The target was a bacterial arsenate reductase (glutaredoxin).

Target sequence: MEKVIIWHNPRCRKSREGLNYLKEKGIEPVIFDYLKEGIPADELADLIKKSGLPVEAFIRSNEKEYRELGLKGKSLTAEEFARIAANHPRLLQRPIVVYGDRVVLARPASEIDKLFT

Starting minibinder sequence: SELAFELQNLENQMEDIEEEMYALKLQMKKSDDYKKRRKLAKKIRKLYKKYKKVYKKFRYKKRQQQ

A model of the two together, with the target as the first chain:
Amino acid sequence: MEKVIIWHNPRCRKSREGLNYLKEKGIEPVIFDYLKEGIPADELADLIKKSGLPVEAFIRSNEKEYRELGLKGKSLTAEEFARIAANHPRLLQRPIVVYGDRVVLARPASEIDKLFT
Amino acid sequence: SELAFELQNLENQMEDIEEEMYALKLQMKKSDDYKKRRKLAKKIRKLYKKYKKVYKKFRYKKRQQQ
Repeated sequence: MEKVIIWHNPRCRKSREGLNYLKEKGIEPVIFDYLKEGIPADELADLIKKSGLPVEAFIRSNEKEYRELGLKGKSLTAEEFARIAANHPRLLQRPIVVYGDRVVLARPASEIDKLFT
Repeated sequence: SELAFELQNLENQMEDIEEEMYALKLQMKKSDDYKKRRKLAKKIRKLYKKYKKVYKKFRYKKRQQQ
């Protein structure tokens, strides 16, 4: 059986809500603390593409680095953003929840249900 | 849309303030020093004022969505 993976920030309320939502459904995910472990750029790029969401959904534009790197108005590919996020992981929106080829941003946590339909 | 982008940005700002207040509340819970606890409470109050300003802007922008 494929495992569910959550890209987790334990200080983020919505990330904690996503993790709790999975546990309440009887799912024990692999918890990937990407701020501590580092972001594998190729894997993130692949997840963004699999999600079907625009790259912009994964970018936290309120972060200082967004302005400092001049990202406003740029059309970034998944690969371009993933490389940036690997060096500036605070830019990554969370939580990302992965089940096989299915990927969601669990904002709100009920988006997790899409992984199982 | 540009409005959806702005709403997401404001929501993220509120989340960051919540994270900071959460960390300070944990520090205050662990401290028996009244002077330190008073300083932490002041920082939390200041952050809560900032949160309320962002929340007011979020509500205003959300009405524009309708």

Every structure and outcome below reflects a computational prediction of the interface, and none was measured in a lab.

Round 1 made I17Y/L26Q in the binder's first helix, where neither old residue had steady contact with the target. Computed against the starting design, the pair was positive for binding and became the current lead. Neither new residue engaged the target either, although binder Y22 and A23 now rested against target R11. The benefit may have been indirect, and neither mutation could be credited alone.

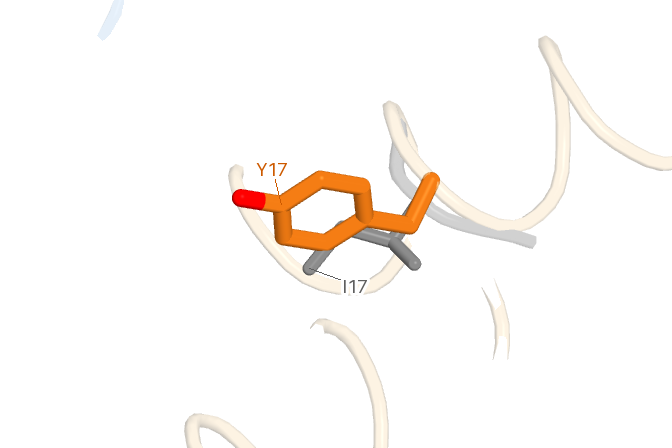
I17Y, with the old side chain gray and the new one orange; target residues, blue in the close-ups, were too distant to draw here. Here and below, any dashes link polar atoms that lie close in one sampled model; the description keeps to bonds found in a majority of the models.

Round 2 tried N12V/E18I. Binder N12 had lain against target R60 and N62, with a backbone hydrogen bond to R60 and another hydrogen bond to target Q93, while binder E18 formed a salt bridge with target R13. For this variant, predicted binding strength shrank sharply from that of the current lead. No reliable bound arrangement emerged, possibly because hydrophobic side chains could not replace those polar interactions.

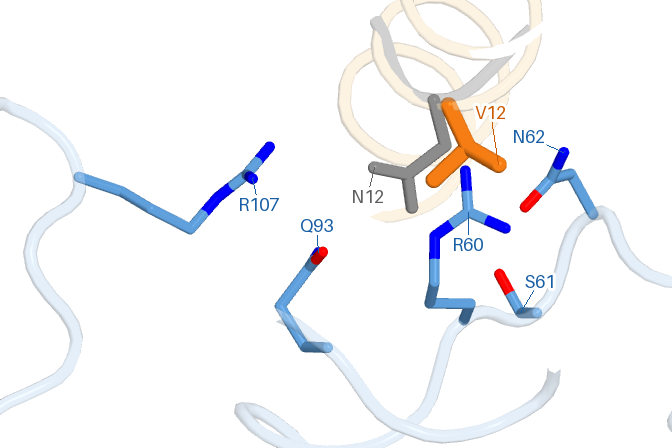
N12V, overlaid on the earlier design's pose, near target R60, N62 and Q93.

Round 3 introduced E15F at a glutamate that formed salt bridges with target K14 and R107. Carrying it, the modelled complex appeared far less stable than the current lead. The binder could not be placed with confidence, and a bulky, uncharged ring was probably a poor partner for two positive side chains.

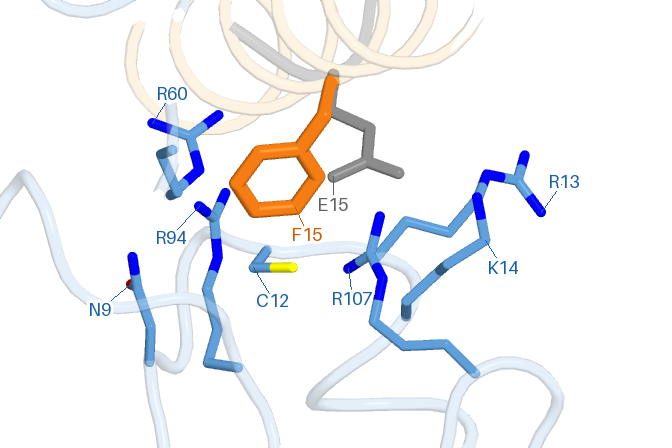
E15F, overlaid on the earlier design's pose, among target K14, R60, R94 and R107.

Round 4 made N9D, at an asparagine resting against target N62. The result was predicted to be a poorer binder than the current lead. The aspartate only grazed target S61 and N62, suggesting that a neutral amide suited this loop better than a negative charge.

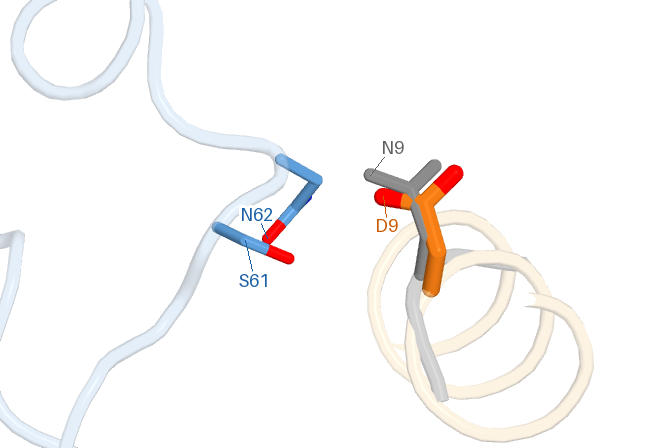
N9D beside target S61 and N62.

Round 5 tested K30N, at a lysine with no lasting target contact. Computed against the current lead, it was flat for binding and was not kept. The asparagine also stayed clear of the target, which likely explained the indifference.

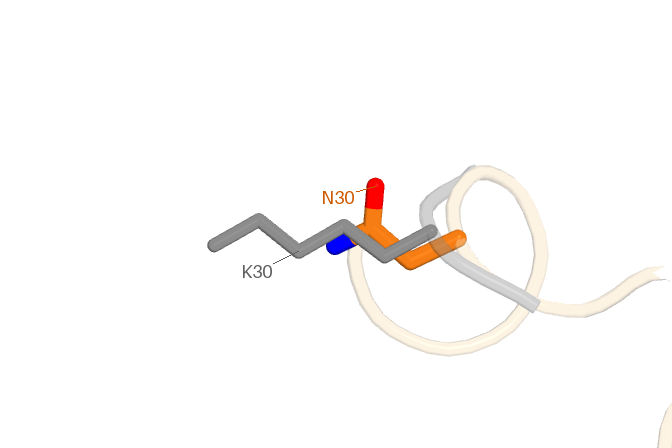
K30N, with no target residue near enough to draw.

In round 6, E15A removed the carboxylate that paired with target K14 and R107. Predicted binding strength fell far below that of the current lead. The alanine merely brushed target R60, and binder A23 lost its contact with target R11. Since a small residue also fared badly here, the missing charge seemed a likelier cause than crowding.

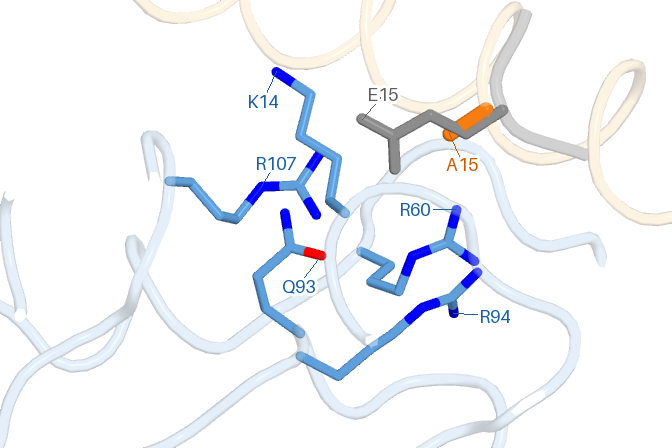
E15A near target K14, R60 and R107.

Round 7 combined N12G/E18F, replacing the asparagine that met target R60, N62 and Q93 and the glutamate paired with target R13. With both mutations, the modelled complex looked less stable than the current lead. The glycine made a backbone hydrogen bond to target N62, and the phenylalanine lay against R13. Binder F5 reached target K72, while binder Y22 and A23 left target R11. The new contacts apparently did not repay the lost ones, though the two mutations' effects could not be separated.

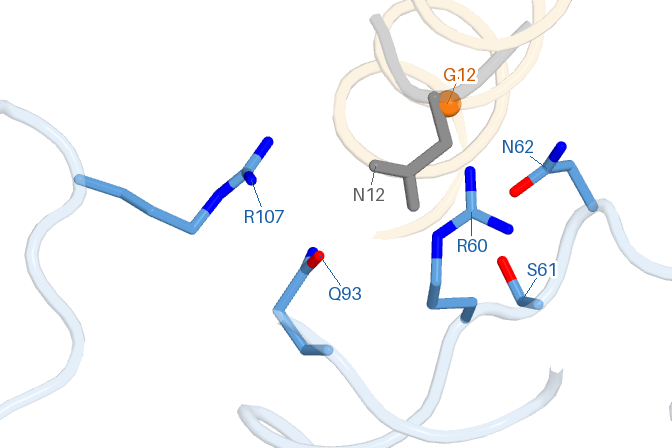
N12G near target R60, N62 and Q93.

Round 8 used E15K to reverse the charge that paired with target K14 and R107. The variant was expected to bind far more poorly than the current lead. The prediction settled on no dependable placement, consistent with repulsion between the lysine and this basic patch.

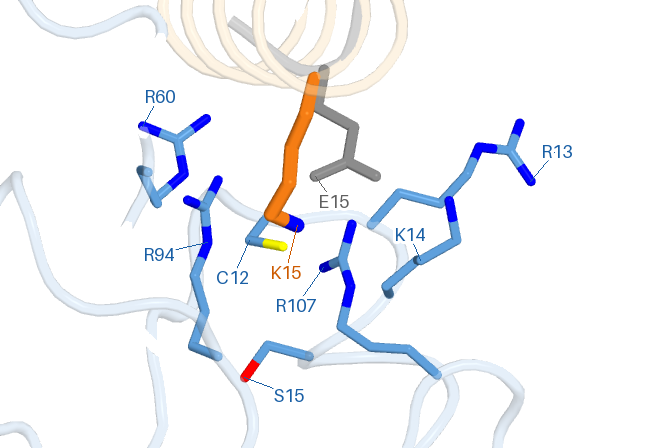
E15K, overlaid on the earlier design's pose, among target K14, R60, R94 and R107.

Round 9 made D16G. The aspartate had formed a salt bridge with target R60 and a hydrogen bond to target N62, but also sat near the target's acidic E63. The computed effect was neutral, and the current lead stayed. The glycine scarcely reached R60, and binder N12 traded its packing against R60 for a backbone hydrogen bond to N62. Relief from repulsion by E63 may have offset the lost attractions.

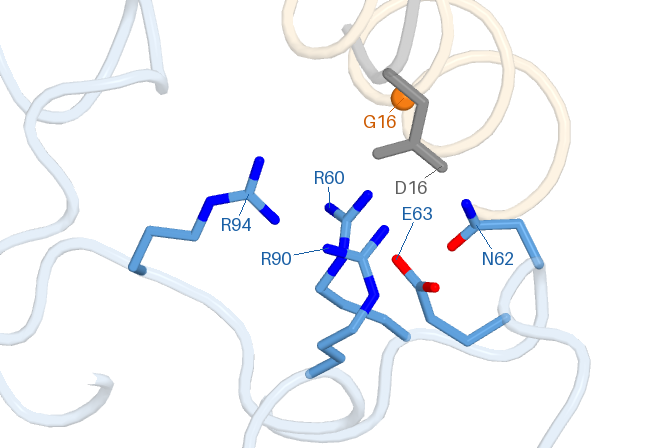
D16G near target R60, N62 and E63.

In round 10, E15D shortened the acid bridging target K14 and R107 by one carbon. Predicted binding strength grew, and this variant became the current lead. Both salt bridges remained, and binder E11 gained packing against K14, although binder A23 slipped from target R11. The shorter, less flexible side chain may have held the same charge in place at a lower entropic cost.

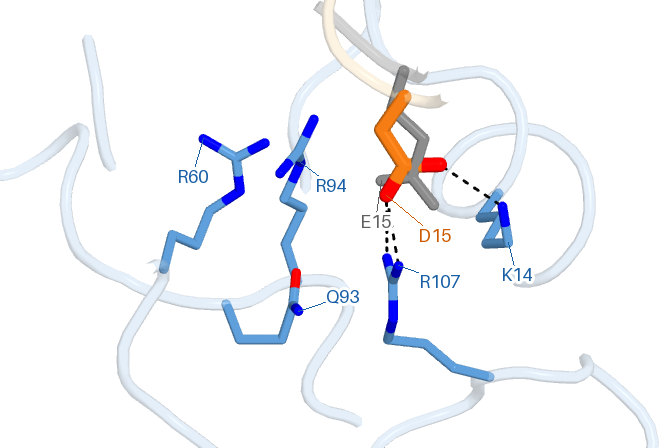
E15D near target K14, R94 and R107.

Round 11 tried Y22T, at a tyrosine lying against target R11 and R16. Carrying it, the modelled complex appeared less stable than the current lead. The threonine made no consistent target contact. Binder F5 and Q8 picked up packing with target E56 and A57 respectively, and binder N12 exchanged its backbone hydrogen bond to target R60 for a hydrogen bond to target R107. Threonine was probably too short to reach the arginines that the ring had covered.

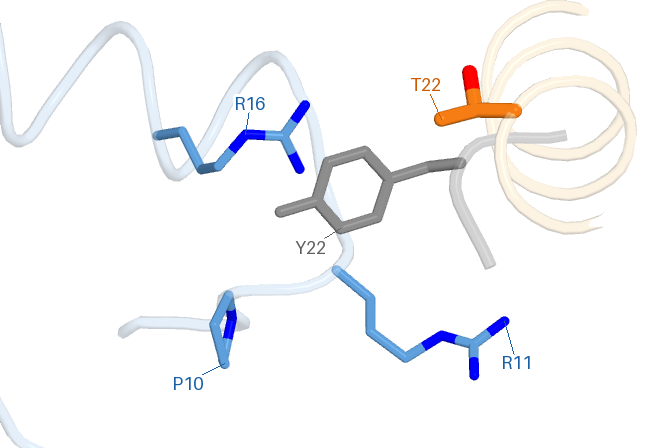
Y22T beside target P10, R11 and R16.

Round 12 combined Q8K/E19S. Binder Q8 had hydrogen-bonded to the backbone of target E56 and I59, while binder E19 touched target R11 and C12 and formed a salt bridge with target R94. The variant was predicted to bind on par with the current lead and was not kept. The lysine preserved the backbone bonds, and the serine leaned on R11 and hydrogen-bonded to its backbone. Binder N9 gained packing with target S61, and binder E11 lost packing with target K14. Binder D16 took over the pairing with R94, which may have compensated for the missing glutamate.

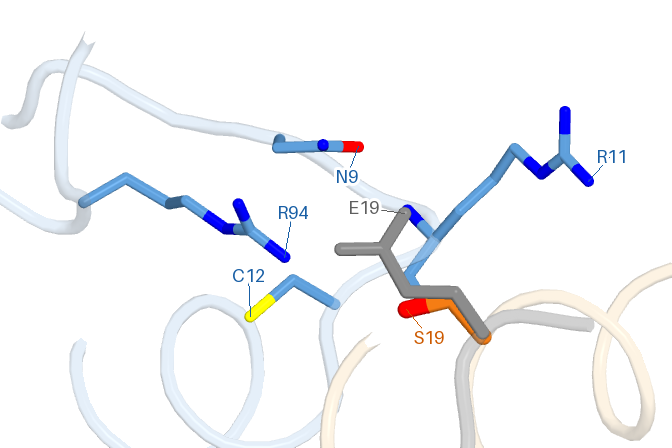
E19S near target R11, C12 and R94.

Round 13 made A23V, at an alanine that only just reached target R11. Computed against the current lead, it was positive for binding and was carried forward. The valine settled against R11, its extra methyl groups probably closing a small gap beside the arginine.

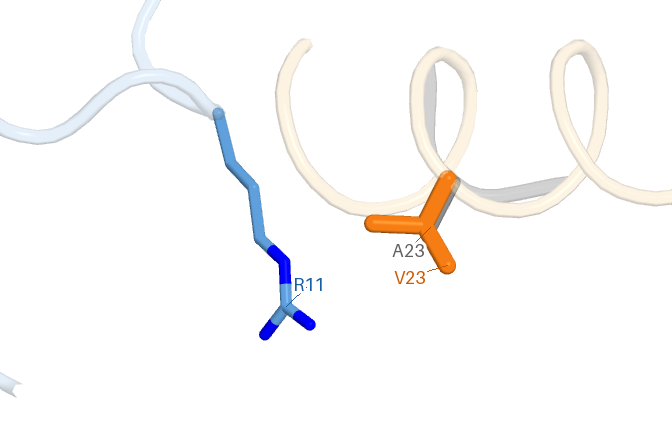
A23V beside target R11.

Round 14 introduced E18Y, at the glutamate paired with target R13. Predicted binding strength dropped steeply relative to the current lead. The tyrosine lay against R13 and hydrogen-bonded to it, but the salt bridge was gone, as was the packing of binder E11 with target K14. R13 seemed to need an opposite charge more than additional contact surface.

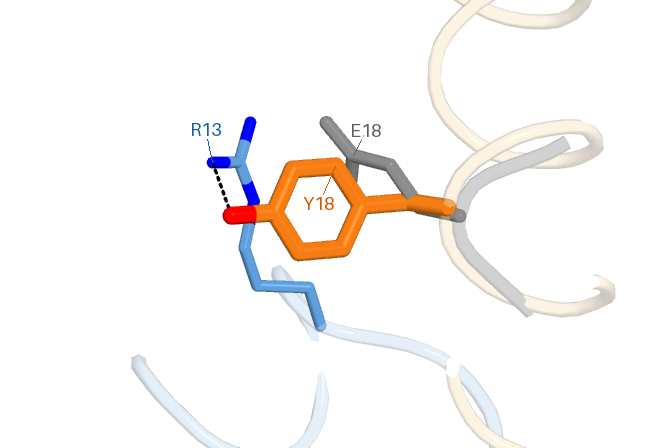
E18Y beside target R13.

Round 15 tested Y22L, replacing the ring that spanned target R11 and R16. With leucine, the modelled complex looked less stable than the current lead. Only the R11 contact survived at this position, and binder F5 came away from target Y66. As with threonine, the loss of a long, flat aromatic surface, which suits arginine side chains, was the likely cost.

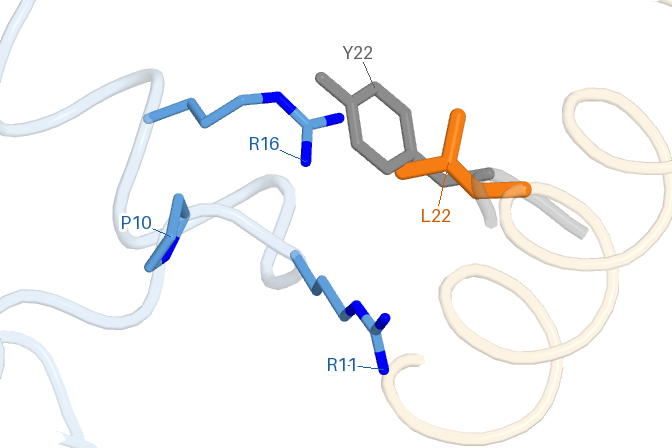
Y22L beside target P10, R11 and R16.

In round 16, E19D shortened the glutamate that rested on target R11 and paired with target R94. The variant was predicted to be a poorer binder than the current lead. The aspartate instead touched target C12 and hydrogen-bonded to the backbone of target R13. Other contacts shifted too, with binder N12 gaining a hydrogen bond to target R107 but loosening its hold on target R60 and N62. The shorter acid probably could not reach R94, and unlike in round 12, binder D16 did not step in.

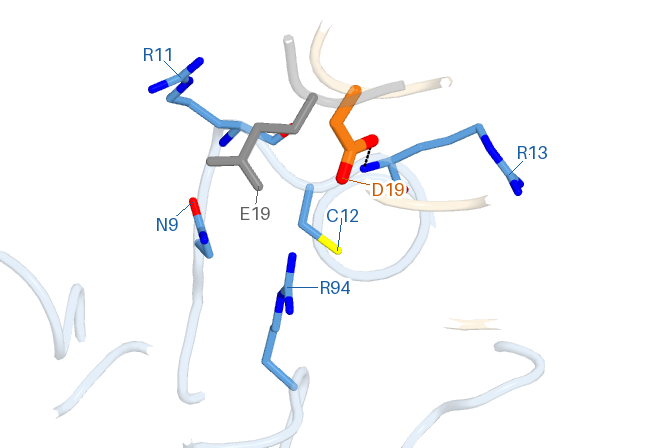
E19D near target R11, C12, R13 and R94.

Round 17 made D15E, restoring the longer acid at the position bridging target K14 and R107. Computed against the current lead, it was negative for binding. Both salt bridges persisted, but binder Q8 lost its hydrogen bonds to the backbone of target E56 and I59, and binder E11 lost its packing with K14. Together with round 10, this suggested that aspartate let the helix sit more snugly.

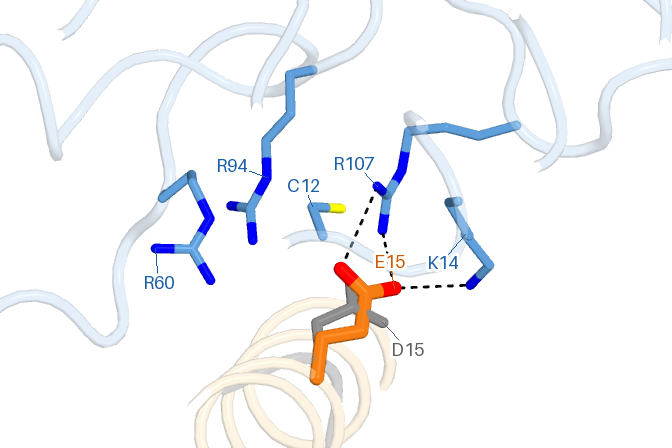
D15E near target K14, R60 and R107.

The best design overall came from round 13. It carried E15D/I17Y/A23V/L26Q and was predicted to bind far better than the start, with a confidently modelled interface.

Final sequence: SELAFELQNLENQMDDYEEEMYVLKQQMKKSDDYKKRRKLAKKIRKLYKKYKKVYKKFRYKKRQQQ

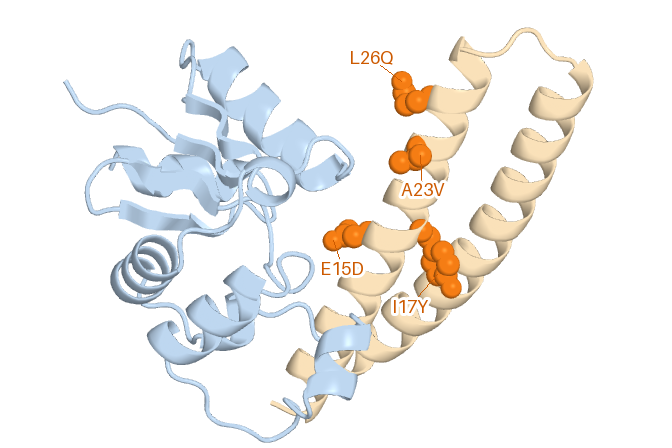
The final complex, with the target pale blue, the binder pale orange and the side chains changed by E15D/I17Y/A23V/L26Q as orange spheres.

Against this arginine-rich site, the predictions favored an acidic face on the binder's first helix. Position 15 needed a carboxylate for target K14 and R107, preferably aspartate. Glutamate did best at 18, facing target R13, and beat aspartate at 19, facing target R94, although serine at 19 was tolerated alongside Q8K. Neutral amides at 9 and 12 appeared to suit the target loop from R60 to N62, though 12 was never changed alone. Farther along the helix, tyrosine at 22 covered target R11 and R16, and valine at 23 added packing against R11. Binder positions 16 and 30 tolerated the one mutation tried at each.

The predictions argued most strongly against removing or reversing the charge at binder position 15 and against trading the salt bridge at 18 for bulk. They also disfavored an acid at 9 and smaller, nonaromatic side chains at 22.